# Substitutions in a nanobody directed at a NUDIX hydrolase

Target, a NUDIX family hydrolase from Alphaproteobacteria: MKSRVLNAWTELVRPMFLRPKRTQVAALCLRPATGGPEVLLITSLDTGRWIVPKGWPIEGLSGPETALQEAWEEAGVRRARVEDEPVGVFGYGKRRKNGTVEPVETYVYRMLVDEISDSYPEAGRRKLRWVAPSEAANMVQEPQLQDLLRQL

Starting binder, a 121-residue nanobody (VHH): EVQLVESGGGVVQPGRSLRLSCAASGFTISLYAMHWVRQAPGKGLEWIGNITFNGNTKYNPSLKSLVTISRDDSTNTLYLQMNSLRAEDTAIYYCARWGRGYSRGGGFEYWGKGTLVTVSS

The site centred on a target loop running from Pro57 to Leu61 and a helix bearing Glu65, Gln69 and Trp72, with another loop contributing Pro121 and Glu122. All three of the binder's variable loops (CDR1, CDR2 and CDR3) met this surface. Numbering is sequential along each chain and follows no antibody scheme.

All structures and effects on binding were computed predictions, and none was measured. Each variant was built on and compared with the baseline, the best design up to that point. Substitutions were always in the binder and were carried forward only where stated.

## CDR2 and the target's Glu59–Glu65 stretch

Asn50Tyr replaced a CDR2 asparagine that hydrogen-bonded to the backbone of target Glu59. Bearing this substitution, the binder was predicted to bind much less strongly. The variant could not be placed reliably on the target, so its contacts were unknown. A bulky ring probably could not fit where the short amide had reached the main chain.

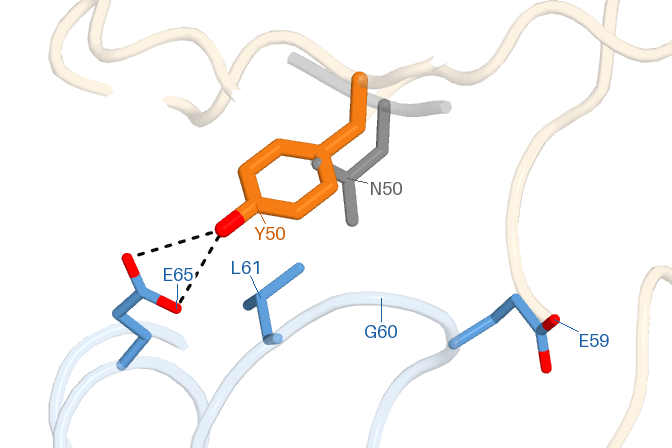
Asn50Tyr is shown with the old side chain in gray, the new one in orange, and target Glu59, Gly60, Leu61 and Glu65 in blue. These views use one predicted model apiece and draw its polar contacts as dashes; only those that persist from model to model count as bonds in the text.

Lys58Ala shortened the CDR2 lysine that formed a salt bridge with target Glu65. Set against the baseline, this variant was modelled as a far weaker binder. The alanine only grazed target Gly60, and the binder shifted. The charge pair had probably helped hold CDR2 against the helix, a job that a methyl group could not do.

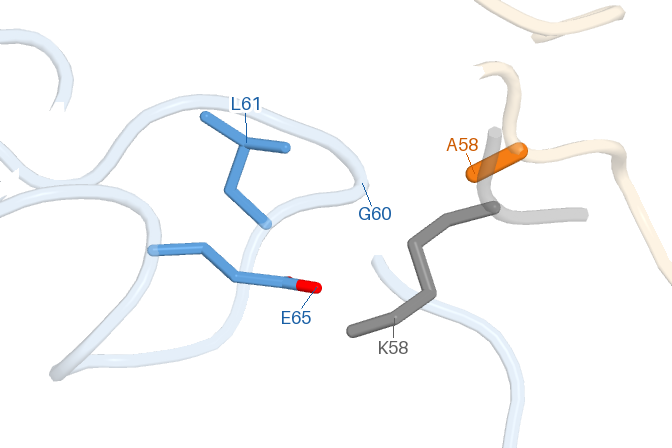
Lys58Ala is shown beside target Gly60, Leu61 and Glu65.

Asn56Leu changed a CDR2 residue that had no consistent contact with the target. Its predicted binding was judged better than the baseline's. The binder adjusted its position, and the leucine rested against target Glu65. Glutamate has a nonpolar stem beneath its charged tip, which may explain why a hydrophobic neighbour suited it. Leu56 was carried forward.

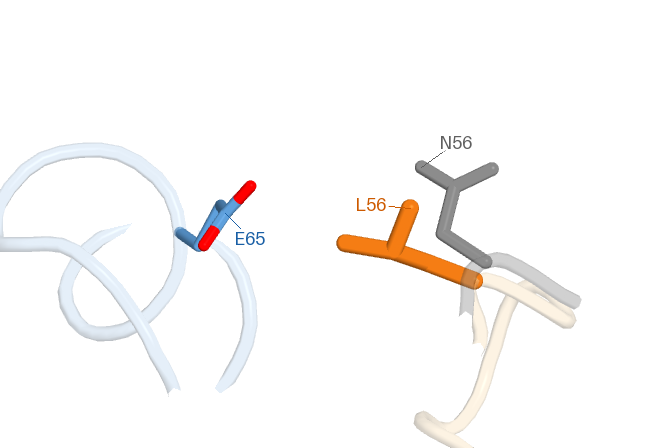
Asn56Leu is shown next to target Glu65.

Thr52Phe enlarged a CDR2 residue that lay against target Leu61. With this substitution, the binder was expected to hold the target far more loosely. No dependable arrangement of the complex emerged. Although phenylalanine and leucine often pair well, the space here may have been too narrow for a ring.

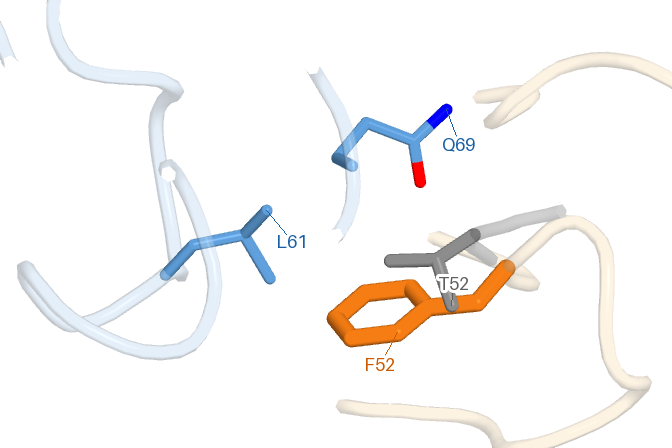
Thr52Phe is shown with target Leu61 and Gln69.

Asn50Asp put an acid in place of the amide bonded to the backbone of target Glu59. Upon this substitution, the complex was predicted to form much less readily. The aspartate made only glancing contact with target Glu59, Gly60 and Leu61. Since size hardly changed, the likely causes were the loss of a hydrogen-bond donor and a new negative charge near a glutamate.

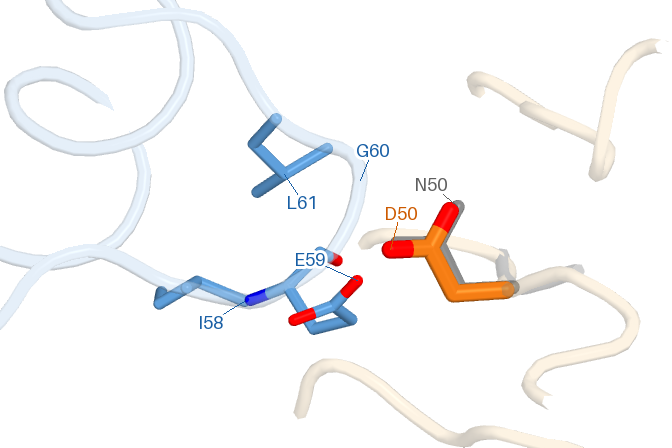
Asn50Asp is shown alongside target Ile58, Glu59, Gly60 and Leu61.

## Around target Gln69, Trp72 and Pro121

Leu31Tyr/Thr52Gln/Ser103Tyr altered all three CDRs. Binder Leu31 had touched target Trp72 and Pro121, with a backbone hydrogen bond to Trp72; Thr52 had touched target Leu61, and Ser103 had no regular partner. Bearing these substitutions, the binder was predicted to bind less strongly.

Tyr31 kept the leucine's contacts and added target Gln69, Ser119 and Tyr120. Gln52 stayed on target Leu61, and Tyr103 reached target Arg96 and Lys97. The binder also moved, gaining contacts elsewhere but separating its Leu56 from target Glu65. That separation may have mattered, though no single substitution could be blamed. A broader footprint did not guarantee a better prediction.

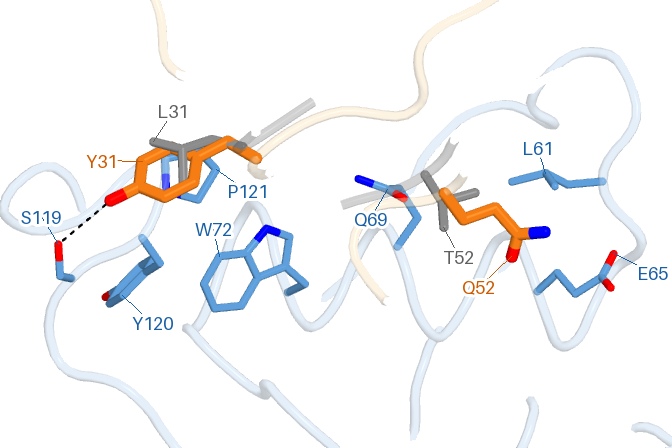
Leu31Tyr and Thr52Gln are shown with target Leu61, Glu65, Gln69, Trp72, Ser119, Tyr120 and Pro121.

Phe53Val replaced a CDR2 residue that sat against target Leu68, Gln69, Trp72 and Arg78 and made a backbone hydrogen bond to Gln69. Compared with the baseline, the variant was a much weaker binder in the prediction. Its position on the target was uncertain. Valine, though hydrophobic, was probably too short to cover the surface that the ring had spanned.

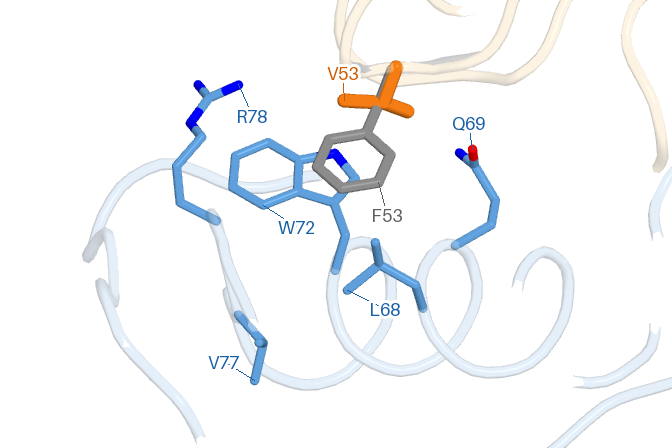
Phe53Val, laid onto the earlier design's pose, is shown with target Leu68, Gln69, Trp72, Val77 and Arg78.

Tyr32Pro exchanged the CDR1 tyrosine that leaned on target Pro121. Its computed binding was judged far worse than the baseline's. The proline merely brushed target Gln69 and Glu73. It lacked the tyrosine's reach, and its constrained backbone may also have distorted the loop.

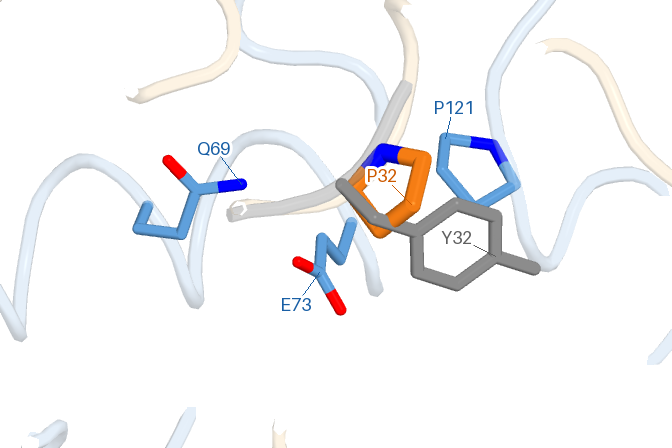
Tyr32Pro is shown near target Gln69, Glu73 and Pro121.

Tyr32Met/Tyr102Lys/Gly106Leu combined a change at that CDR1 position with two in CDR3. Binder Tyr32 had contacted target Pro121, Tyr102 had contacted target Lys94, and Gly106 had skimmed target Trp56. With these substitutions, the binder was expected to bind much more loosely. In a shifted complex, Met32 met target Glu73 and Pro121, Lys102 scarcely reached target Asp46, and Leu106 found no stable partner. Losing the aromatic rings or the flexible glycine could have been responsible, but the effects were not separable.

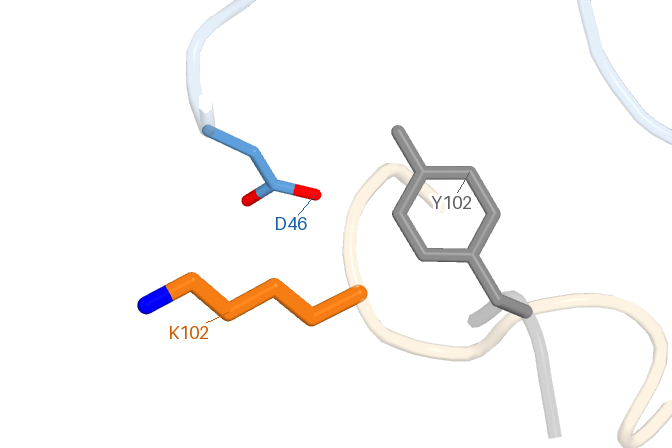
Tyr102Lys is shown near target Asp46, with the old binder laid onto the new pose.

Tyr32Asn swapped the ring on target Pro121 for a small amide. Upon this change, the modelled complex formed less readily. The asparagine made only faint contact with target Gln69, Glu73 and Pro121, suggesting that a short polar group could not fill the tyrosine's space.

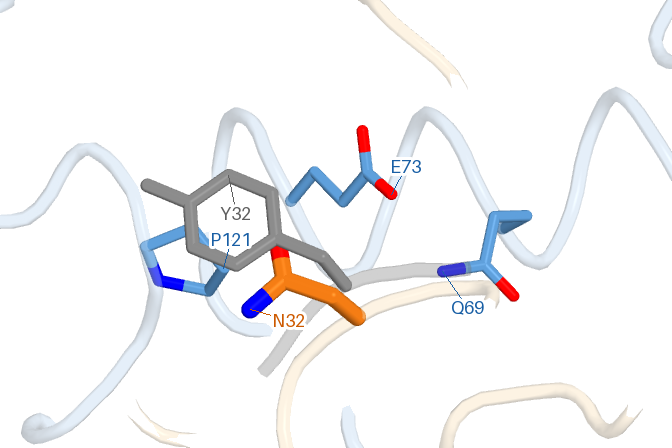
Tyr32Asn is shown beside target Gln69, Glu73 and Pro121.

## CDR3 and CDR1 against the target's loops

Trp98Ile replaced the CDR3 tryptophan that lay across target Pro57, Ile58 and Glu59. Bearing the isoleucine, the binder was predicted to bind less strongly. The new residue held no lasting contact, and the binder moved. A compact branched side chain apparently could not bridge the distance to this loop.

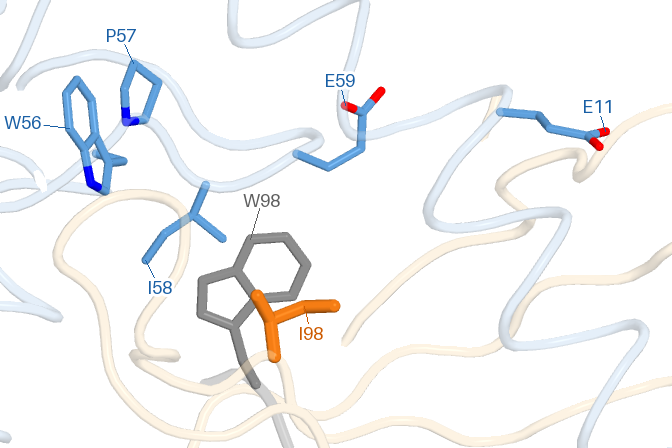
Trp98Ile is shown with target Glu11, Trp56, Pro57, Ile58 and Glu59.

Tyr32Val placed a branched hydrophobic residue where the CDR1 ring had met target Pro121. Set against the baseline, it was a far weaker predicted binder. The complex rearranged, leaving the valine at the fringe of target Gln69, Glu73 and Pro121. Together with proline and asparagine, this pointed to a need for length at position 32, whatever the polarity.

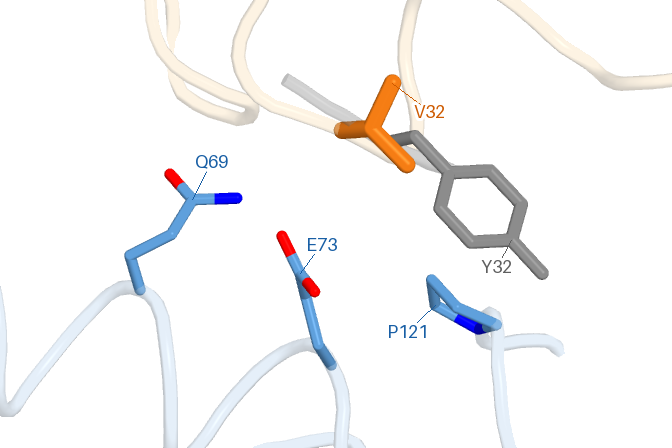
Tyr32Val is shown alongside target Gln69, Glu73 and Pro121.

Leu31Asp introduced a charge at the CDR1 residue that touched target Trp72 and Pro121 and made a backbone hydrogen bond to Trp72. Its predicted binding was judged better than the baseline's. Asp31 gave up the packing against Trp72 but kept the other contacts and added a backbone hydrogen bond to target Gln69. As the binder resettled, its Tyr32 also reached target Glu73. No salt bridge appeared, so the gain probably came from how the loop sat on the helix. Asp31 joined Leu56 in the baseline.

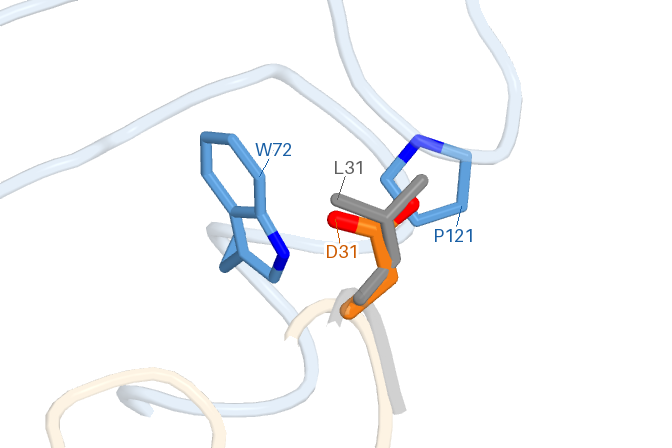
Leu31Asp is shown with target Trp72 and Pro121.

Ser30Gly/Trp98Tyr/Gly105Pro changed one CDR1 residue and two in CDR3. Binder Ser30 had no regular partner, and Gly105 had just brushed target Trp56. Trp98 covered target Pro57, Ile58 and Glu59 and, in this baseline, hydrogen-bonded to the Pro57 backbone. With these substitutions, the binder was expected to bind more tightly.

Tyr98 lay against target Ile58 and hydrogen-bonded to the backbone of target Glu59, while Gly30 and Pro105 made no persistent contacts. The binder shifted, and its Arg100 left salt bridges with target Glu70 and Glu74 to pack against target Glu122 and Arg125. It thereby traded one nearby positive charge, target Arg126, for another, Arg125. Tyrosine may have offered aromatic reach with a well-placed polar tip, and the glycine and proline may have reshaped their loops, but none could be credited alone. All three were carried forward.

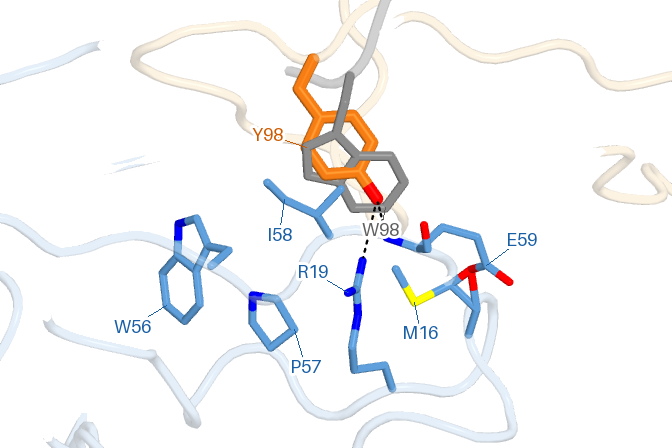
Trp98Tyr is shown with target Met16, Arg19, Trp56, Pro57, Ile58 and Glu59.

## The Glu59 loop and the face of the helix

Asn50Phe put a nonpolar ring in place of the CDR2 amide bonded to the backbone of target Glu59. Upon this substitution, the complex was predicted to form far less readily. Phe50 pressed against target Gly60 and Leu61 without that hydrogen bond. The binder moved, its framework Trp47 lost target Glu59, and its Arg100 returned to target Glu70 and Glu74. Taken with tyrosine and aspartate, this suggested that position 50 needed both small size and a hydrogen-bond donor.

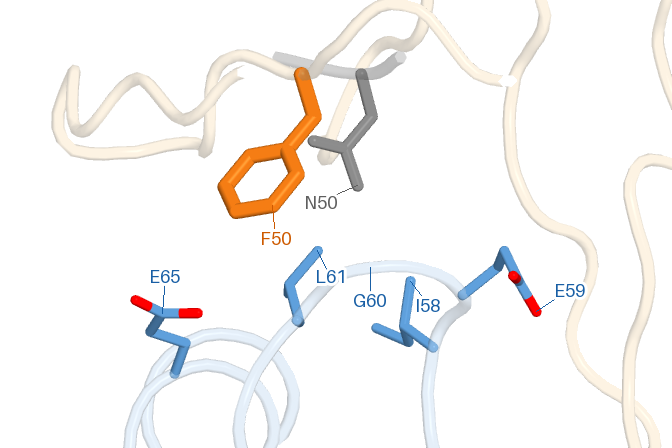
Asn50Phe is shown beside target Ile58, Glu59, Gly60, Leu61 and Glu65.

Tyr32Leu/Ala33Val/Arg100Lys altered CDR1 and CDR3. Binder Tyr32 had rested on target Glu73 and Pro121, Ala33 had grazed target Ile58, Gln69 and Glu73, and Arg100 had lain along target Leu45, Glu122 and Arg125. Bearing these substitutions, the binder was predicted to bind with about unchanged strength.

Leu32 retained only target Glu73, Val33 fitted against target Ile58 and Gln69, and Lys100 had no settled contact. Binder His35 also parted from target Glu59 as the complex shifted. The valine's added packing may have offset the losses, although it was not tested alone. The baseline was kept.

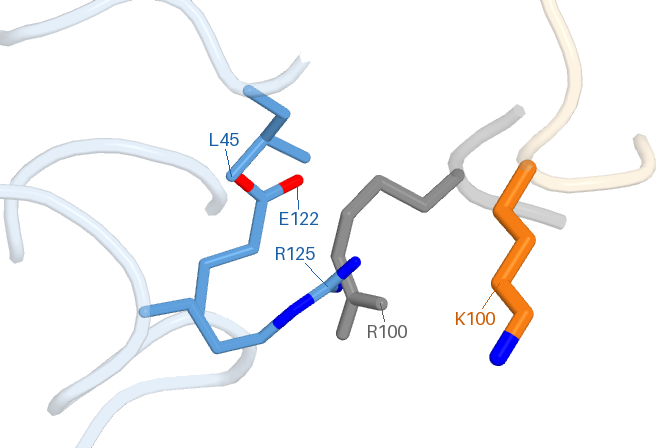
Arg100Lys is shown with target Leu45, Glu122 and Arg125.

Phe53Asn exchanged the CDR2 ring on target Leu68, Gln69, Trp72 and Arg78 for an amide. Relative to the baseline, this variant was modelled as a much weaker binder. Asn53 touched only target Trp72, and in the altered complex binder residues 31 and 53 both lost their backbone hydrogen bonds to target Gln69. As with valine, a smaller residue seemed unable to cover this patch, and the ring may also have helped position CDR1.

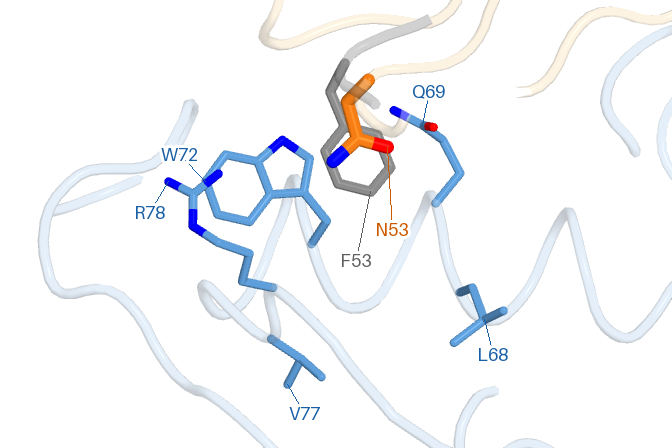
Phe53Asn is shown alongside target Leu68, Gln69, Trp72, Val77 and Arg78.

Asp31Leu returned to the starting residue at a position that now touched target Pro121 and made backbone hydrogen bonds to target Gln69 and Trp72. Its computed binding was judged worse than the baseline's. The leucine regained its packing against Trp72 but lost the bond to Gln69. The binder shifted, its Tyr32 leaving target Glu73 and its His35 leaving target Glu59, while its Arg104 approached the like charge of target Arg96. This mirrored Leu31Asp and supported the idea that the seating of CDR1 mattered more than the extra hydrophobic contact.

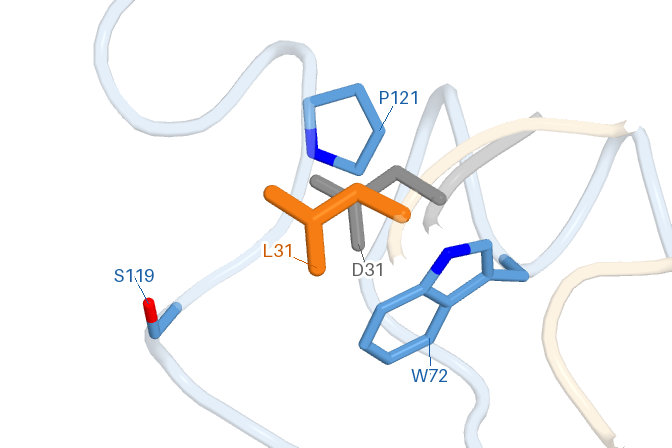
Asp31Leu is shown with target Trp72, Ser119 and Pro121.

## The interface as a whole

The best design carried Ser30Gly/Leu31Asp/Asn56Leu/Trp98Tyr/Gly105Pro. It was predicted to bind far better than the starting nanobody, and its interface was modelled with confidence.

Its sequence: EVQLVESGGGVVQPGRSLRLSCAASGFTIGDYAMHWVRQAPGKGLEWIGNITFNGLTKYNPSLKSLVTISRDDSTNTLYLQMNSLRAEDTAIYYCARYGRGYSRPGGFEYWGKGTLVTVSS

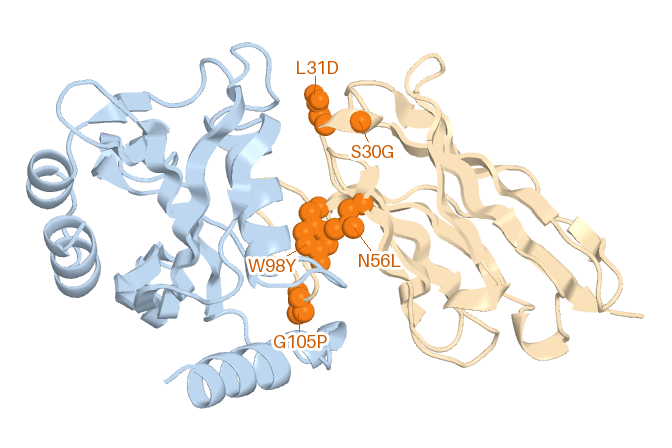
The whole final complex is shown with the target in pale blue, the binder in pale orange, and side chains that differ from the start as orange spheres.

The predictions favored a binder that held the target's Glu59 loop and the adjoining helix together. At the loop, they favored a small neutral amide at binder position 50 and an aromatic residue at 98, both hydrogen-bonding to the target backbone. Binder His35 and Trp47 supported these, with a compact Thr52 against target Leu61.

At the helix, they favored a broad ring at binder position 53 against target Trp72 and its neighbours, and a hydrophobic Leu56 and positive Lys58 around target Glu65. In CDR1, they preferred Asp31, with its backbone bonds to target Gln69 and Trp72, and a long side chain at 32, where tyrosine was best supported. Binder Arg100 extended the interface to target Glu122, but its own value, like that of Gly30 and Pro105, was never isolated.

The predictions argued against rings at binder positions 50 and 52, an acid at 50, removal of the lysine at 58, and short side chains at 32, 53 or 98.